Researcher: The target is chorismate mutase from Gammaproteobacteria.

Target sequence: MPYKLYTVVLLLAAATFSATATSVSSPSIGNLINERLSWMKDVAGYKAQHHQAIEDLQQENKVLESTITDADSLGLKGESVRPFIQAQMDAAKAIQYRYRADWLAAPETDWQPRPLQDVRTQIGQLSARILQSVAARLKSGQPLTEQDRKAFMHAVQQKNLHEQDKNKIWETIKGISLKD

Starting minibinder: QDRSSLTREEKAERAAQFLASLAENALQEGGALDPDNQKFLARIAPRALKAVNSDDDDDFDFFFFDV

A model of the two together, with the target as the first chain:
């Protein structure tokens, strides 16, 4: 398929959704974050098999700055989002390190990570959808409540994810603001 | 992991799914008329097009981070 046709398809898909409204339930911010973190076992498995480091701070900084710019385009104050993105990256790395440690003592020889391209596709989609959902919540004008905190802590549950990791993400959501 | 590289058609399909997912999420949030969601998609779409047309698979992977 020629690349000009792909360009038309991409633009038409974006344009046509504003004309069709459907009634569907939206995942919570906590559910989206939990789903994103659920892929980190597969990332850890890939890195373990290919002897790759879990951290790549130069690449992580590039992704962080790009994500802040994307958040700004959604009407978020980009620098207010930085701690939130960093807390998510830190939680993702913590999960990956803890799996790597687990596998030293108890290798999972009957398990294989899902294909990396599929894993990265899901992580990319979820990362962008999390930003959209945060922006929509702040634009609703409804403040975050203790009930929202409890729902978040209940929704975010992964092996090798600790309460401290979840608490850091939650506290950083509260620091996010809209642009003036 | 079971592929050495993506074809241009495969890149286009993944990019289309990515943009459709973001557009659908914007509708679910009630933000389809919100200019900020249009601005956000307008930033993403050219990057997806560039990645599809690049000879470098790393340009396509820039949408995807693994932390």
């Amino acid at each position: 398929m020629p690349y000009k046709l792909y360009t038309v398809v991409l633009l038409l898909a974006a344009a046509t959704f504003s004309a069709t409204a459907t009634s569907v339930s939206s995942p919570s911010i906590g559910n989206l974050i939990n789903e994103r973190l659920s892929w980190m076992k597969d990332v850890a498995g890939y890195k373990a098999q290919h002897h790759q480091a879990i951290e790549d701070l130069q690449q992580e900084n590039k992704v962080l700055e790009s994500t802040i710019t994307d958040a700004d385009s959604l009407g978020l104050k980009g620098e207010s989002v930085r701690p939130f993105i960093q807390a998510q990256m830190d939680a993702a790395k913590a999960i990956q390190y803890r799996y790597r440690a687990d596998w030293l003592a108890a290798p999972e020889t009957d398990w294989q990570p899902r294909p990396l391209q599929d894993v990265r596709t899901q992580i990319g989609q979820l990362s962008a959808r999390i930003l959209q959902s945060v922006a929509a919540r702040l634009k609703s004008g409804q403040p975050l409540t203790e009930q929202d905190r409890k729902a978040f802590m209940h929704a975010v549950q992964q092996k090798n994810l600790h309460e401290q990791d979840k608490n850091k993400i939650w506290e950083t959501i509260k620091g996010i603001s809209l642009k003036d | 992991q079971d592929r050495s590289s993506l074809t241009r058609e495969e890149k286009a399909e993944r990019a289309a799914q990515f943009l459709a997912s973001l557009a659908e999420n914007a509708l679910q949030e009630g933000g389809a008329l919100d200019p900020d969601n249009q601005k956000f998609l307008a930033r993403i779409a050219p990057r997806a097009l560039k990645a599809v047309n690049s000879d470098d698979d790393d340009d396509f992977d820039f949408f995807f981070f693994d932390v």

Modeller: All structures and binding effects here are computed predictions, not experimental findings.

Researcher: What happens with Q1H, E9S, E24A and N53W in the binder?

Modeller: Predicted affinity is about the same, so the starting design stays. His1 gives up the contact Gln1 makes with target Pro115, and the other three positions have no lasting target contact before or after.

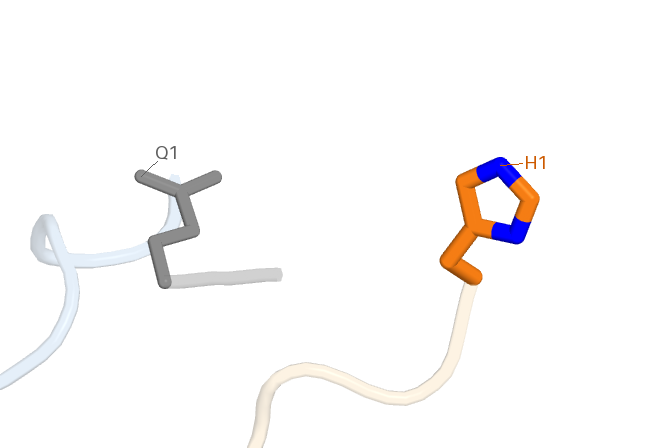
Q1H, with the old binder overlaid on the new pose, the old side chain gray and the new orange; target residues, blue in close-ups, are too distant to appear. Each close-up shows one of several predicted models, with close polar atoms joined by dashes; only those that persist from model to model count as bonds in the text.

Researcher: And A20V with F40D?

Modeller: A large predicted loss, and the mutant cannot be placed reliably on the target. Phe40, in binder helix 2, normally lies against target Asp70, Leu74, Ala128 and Gln132. Aspartate would remove that nonpolar cover and put negative charge near Asp70, making it the likelier cause, although A20V is not tested separately.

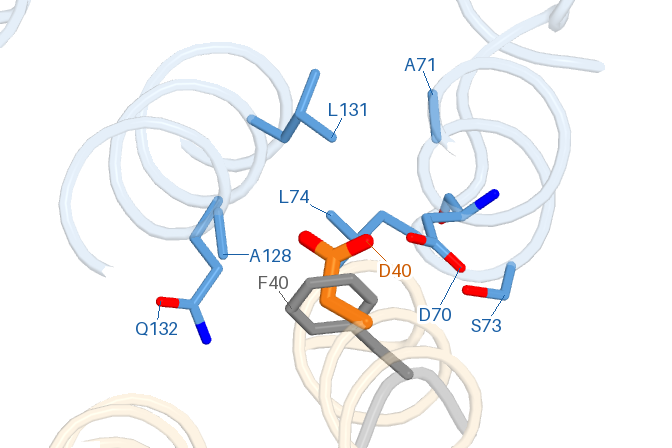
F40D overlaid on the earlier pose, with target Asp70, Leu74, Ala128 and Gln132.

Researcher: What about A15V, Q17K, S21W and F65R?

Modeller: Together they are predicted to destabilize the complex greatly, again leaving no dependable pose. Arginine replaces a tail phenylalanine lodged among target Arg36, Val63, Met89 and Ser127, and may be repelled by Arg36. Bulky Trp21 could also crowd target Gln125, but the effects cannot be separated.

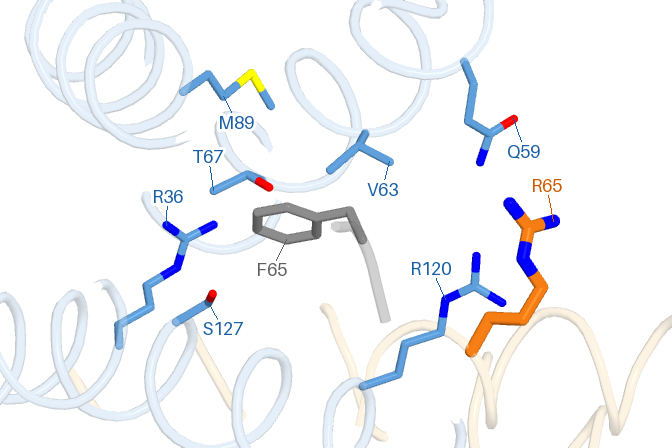
F65R overlaid on the earlier pose, with target Arg36, Val63, Met89 and Ser127.

Researcher: What does F18Y do alone?

Modeller: It is expected to reduce affinity. Either ring, projecting from binder helix 1, rests against target Gly124 and Gln125, so the local contacts do not explain the loss. The pose shifts, however, and binder Asp66 loses a backbone hydrogen bond to target Lys47.

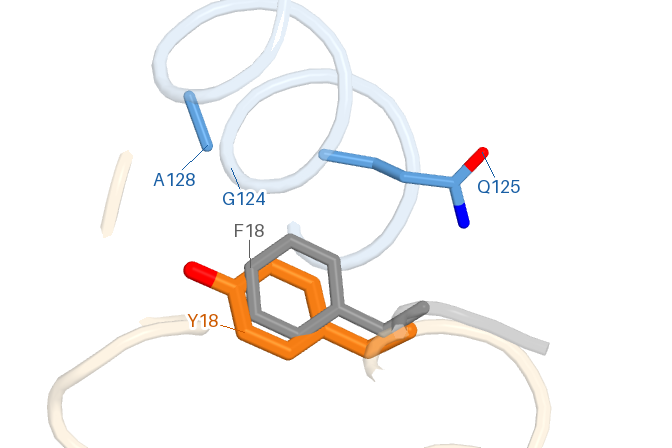
F18Y beside target Gly124, Gln125 and Ala128.

Researcher: And F18Y together with R3D, N25F and F62V?

Modeller: This mutant is predicted to strengthen binding and becomes the best design so far. In helix 1, Phe25 gives up asparagine's hydrogen bond to target Gln132 but spreads across Arg129, Gln132 and Ser133. Val62 in helix 3 gains contact with target Lys62, Tyr18 also reaches target Ala128 in the shifted pose, and Asp3 has no steady partner. Since F18Y alone is unfavorable, the gain probably depends on its companions.

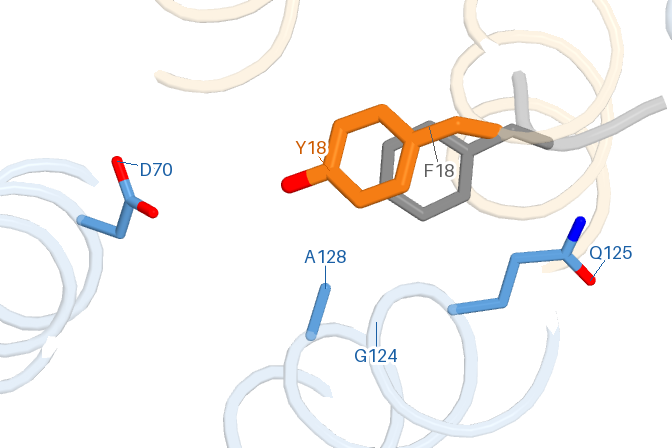
F18Y with target Asp70, Gly124, Gln125 and Ala128.

Researcher: Building on that, what about F25L?

Modeller: It is predicted to weaken binding sharply. Leucine keeps the contact with target Arg129 but no longer reaches Gln132 or Ser133. Both side chains are hydrophobic, which suggests that the broad, flat ring is what suits this stretch of target helix.

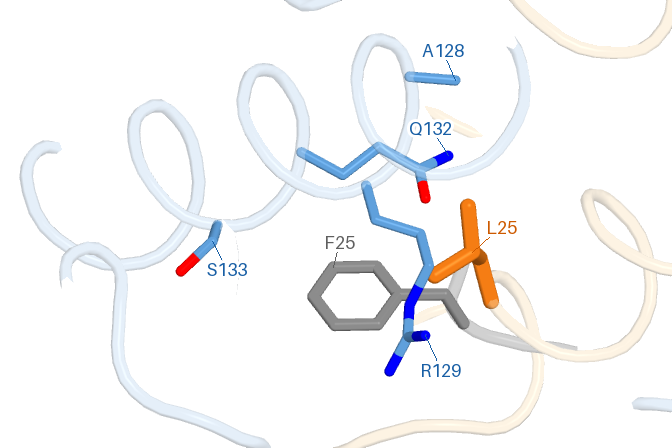
F25L with target Arg129, Gln132 and Ser133.

Researcher: How do L22R and D66F fare?

Modeller: The pair brings a large predicted loss. In the binder's tail, Phe66 touches target Val43, Leu116 and Arg120 but forfeits aspartate's salt bridges to Lys47 and Arg120 and the backbone hydrogen bond to Gln96. In helix 1, Arg22 brings positive charge close to target Arg129. Either change could be responsible.

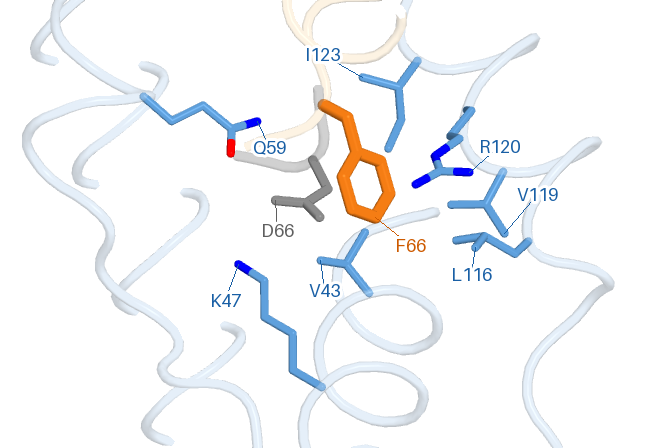
D66F among target Val43, Lys47, Leu116 and Arg120.

Researcher: What about D2N, F40Y, R43Q and F65L?

Modeller: They are expected to reduce affinity. Tyr40 keeps the same neighbors, Gln43 gains a hydrogen bond to target Ser73, and Asn2 only grazes the target. Leu65 retains target Val63 but loses Ser127, a possible cause that this mutant does not isolate.

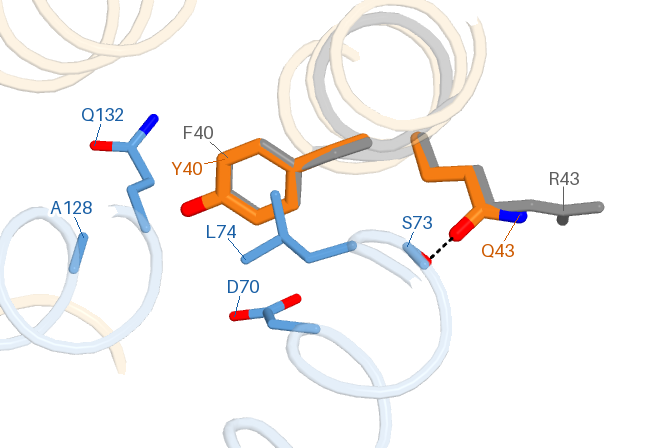
F40Y and R43Q with target Asp70, Ser73, Leu74 and Gln132.

Researcher: And Q1Y with D66S?

Modeller: These are predicted to destabilize the complex severely. Ser66 merely brushes target Ile123, with the salt bridges to Lys47 and Arg120 gone, and binder Val67 comes away from target Glu60 and Lys93. Position 1 is marginal either way, so the likely lesson is that Asp66 anchors the tail between positive charges.

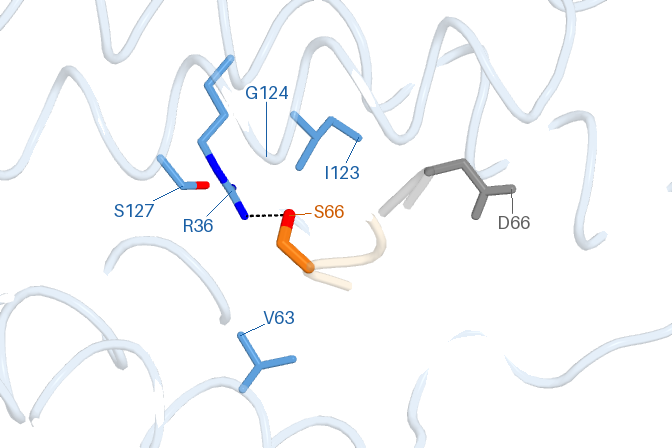
D66S, with the old binder overlaid on the new pose, near target Arg36, Val63 and Ile123.

Researcher: What does F64H do?

Modeller: The predicted loss is large. Phe64, in the tail, lies against target Arg120 and Thr121 and makes a backbone hydrogen bond to Arg120. Histidine still touches Arg120 but loses the rest, and binder Asp66 no longer sits snugly against that arginine. A smaller, more polar ring seems to support the tail less well.

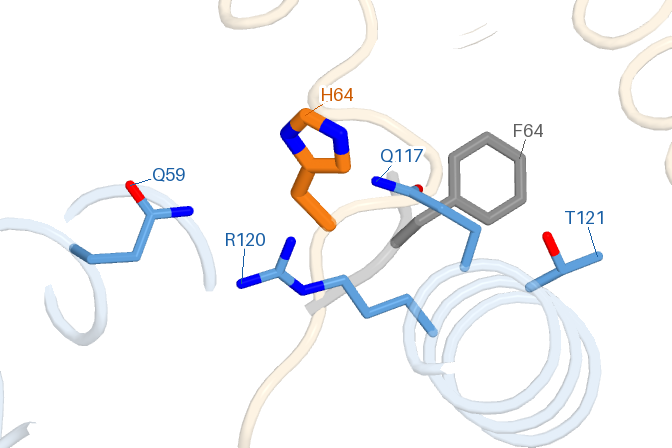
F64H with target Gln59, Gln117, Arg120 and Thr121.

Researcher: And R14S?

Modeller: It is predicted to weaken binding. From helix 1, serine can hydrogen bond to target Gln117 and Thr121, but it cannot replace arginine's salt bridge to Asp118. The pose moves, and binder Asp66 loses its salt bridge to target Arg120. Serine may be too short to cover this patch.

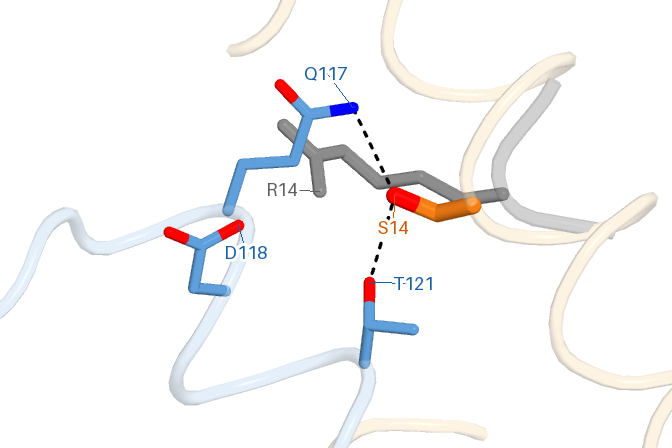
R14S with target Gln117, Asp118 and Thr121.

Researcher: What comes of D36Q and F65D?

Modeller: They are expected to reduce affinity greatly. Gln36, in helix 2, swaps a salt bridge with target Lys139 for a hydrogen bond. Asp65 gains a salt bridge to target Arg36, but this may not repay the cost of stripping water from a charge beside nonpolar Val63. Both changes could contribute.

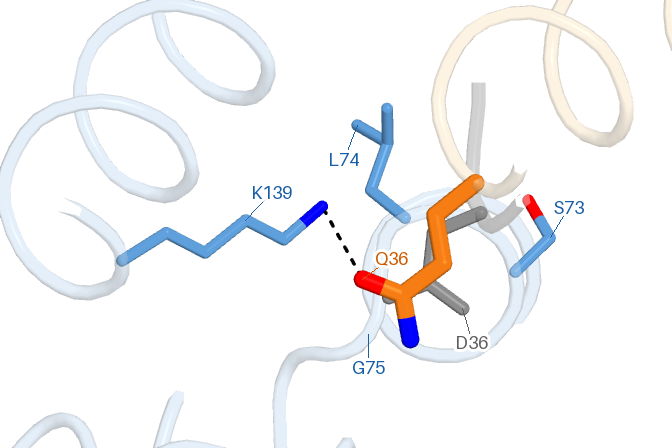
D36Q with target Ser73, Leu74, Gly75 and Lys139.

Researcher: How about L22I?

Modeller: It is expected to enhance affinity and is carried into the best design so far. Ile22 keeps the backbone hydrogen bond to target Gln132 and now nestles against that residue, whereas leucine leans on Ala128. The two side chains are the same size, so the different branching presumably improves the fit.

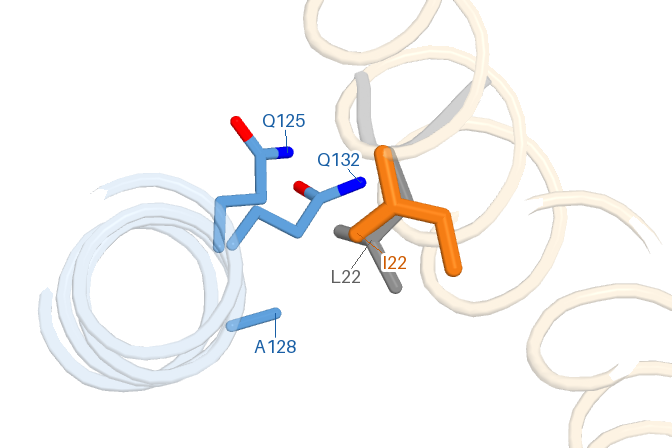
L22I with target Gln125, Ala128 and Gln132.

Researcher: And R14H with F65P?

Modeller: A predicted gain, and both changes are kept. His14 loses the salt bridge to target Asp118 but touches it and Gln117, and still hydrogen bonds to Thr121. Pro65 keeps target Val63 and exchanges Arg36, Met89 and Ser127 for Ile123. Binder Asp66 loses its salt bridge to target Arg120, while binder Asp61 settles against that arginine. Proline may stiffen the tail in a useful shape, though neither change can take the credit alone.

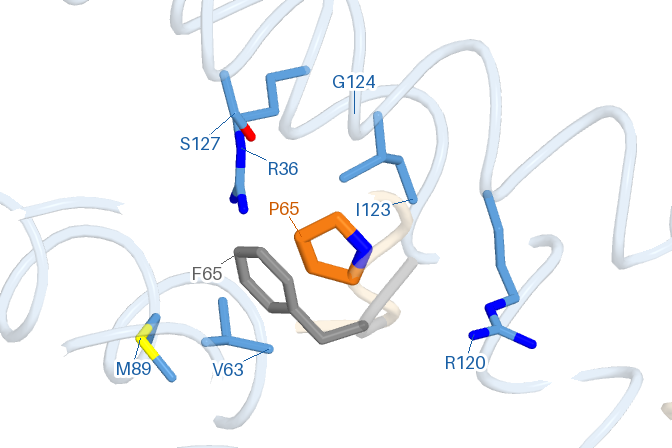
F65P with target Arg36, Val63, Met89, Ile123 and Ser127.

Researcher: What does Q28E do to that design?

Modeller: Predicted binding is essentially unchanged, so Gln28 stays. Both side chains hydrogen bond from a binder loop to target Ser26, which apparently accepts a neutral or charged partner.

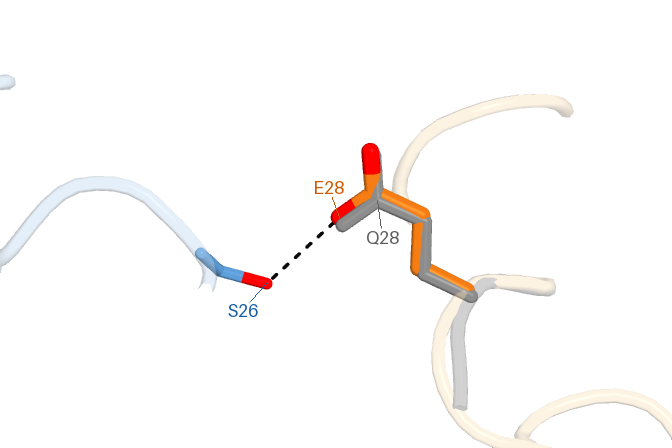
Q28E beside target Ser26.

Researcher: What about D3E, P46S, F64L and V67T?

Modeller: This mutant is predicted to destabilize the complex. Thr67 keeps target Met89 and the backbone hydrogen bond to Arg36 but loses Glu60 and Lys93, perhaps because a hydroxyl fits less well than valine's methyl. Leu64 preserves its contacts, Glu3 gains a salt bridge to target Arg120, and Ser46 stays off the interface. The pose also shifts, so the cause is uncertain.

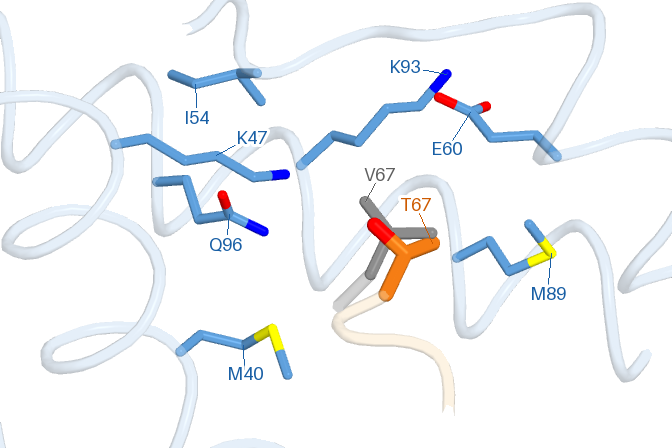
V67T with target Glu60, Met89, Lys93 and Gln96.

Researcher: And E29L with R47K?

Modeller: There is no clear predicted gain or loss, and neither is kept. Lys47, in helix 2, reproduces arginine's hydrogen bond to target Ser66 and salt bridge to Asp70. Leu29 adds a loop contact with target Gln132, without evident net benefit.

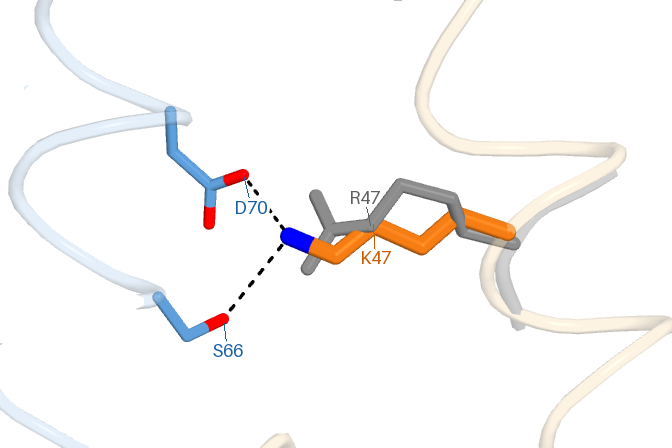
R47K with target Ser66 and Asp70.

Researcher: How do Y18F, F25N, L49A and P65F fare?

Modeller: They are predicted to weaken binding greatly. Three restore starting residues: Phe18 keeps the same contacts, Asn25 regains its hydrogen bond to target Gln132 but loses Ser133, and Phe65 loses target Ile123. In the shifted pose, Ala49 meets target Tyr3 and binder Phe64 loses its backbone hydrogen bond to target Arg120. This fits a preference for Phe25 and Pro65 without isolating either.

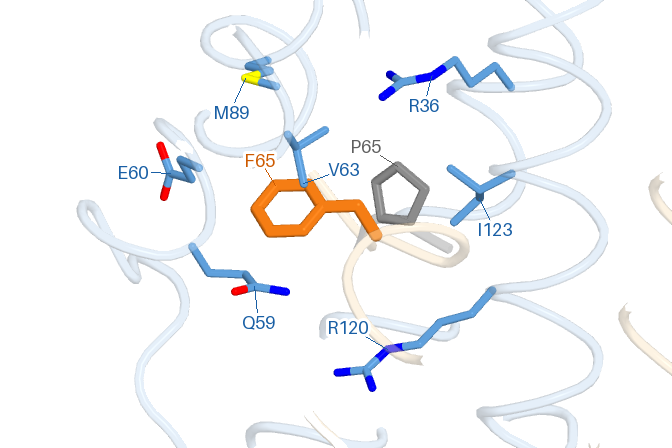
P65F with target Arg36, Val63, Met89 and Ile123.

Researcher: Which design is best overall?

Modeller: The one carrying R3D, R14H, F18Y, L22I, N25F, F62V and F65P, a large predicted gain over the start.

Final sequence: QDDSSLTREEKAEHAAQYLASIAEFALQEGGALDPDNQKFLARIAPRALKAVNSDDDDDFDVFFPDV

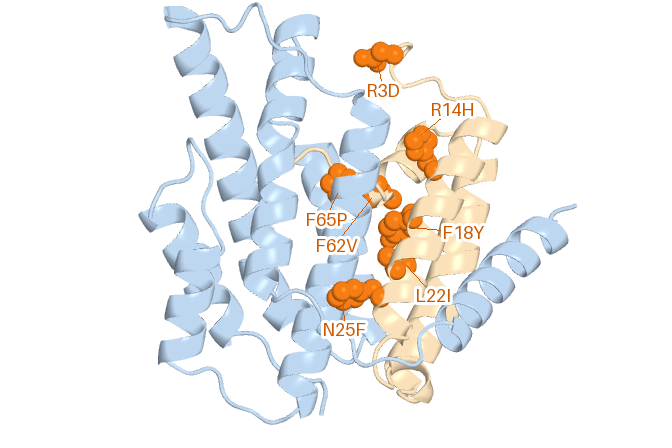
The whole final complex, with the target pale blue, the binder pale orange and side chains that differ from the start as orange spheres.

Researcher: What does this target want from a binder?

Modeller: The predictions favor a helix fitted closely along target Gln117 to Ser133. Single changes support an aromatic ring at binder position 25 and isoleucine over leucine at 22. Position 14 appears to need a polar side chain that reaches target Asp118, as arginine and histidine do.

In the binder's tail, they favor phenylalanine over histidine at 64. Less directly, combined changes point to proline at 65, an acid at 66 facing target Lys47, and nonpolar valine at 67. In helix 2, the favored design keeps an acid at 36 for target Lys139, a ring at 40 over target Leu74, and a positive charge at 47 for target Asp70.

The predictions argue against leucine at 25, serine at 14 and Tyr18 on its own. Mutants that put charge at 22, 40 or 65, or remove Asp66, all show large predicted losses, though each carries other changes too.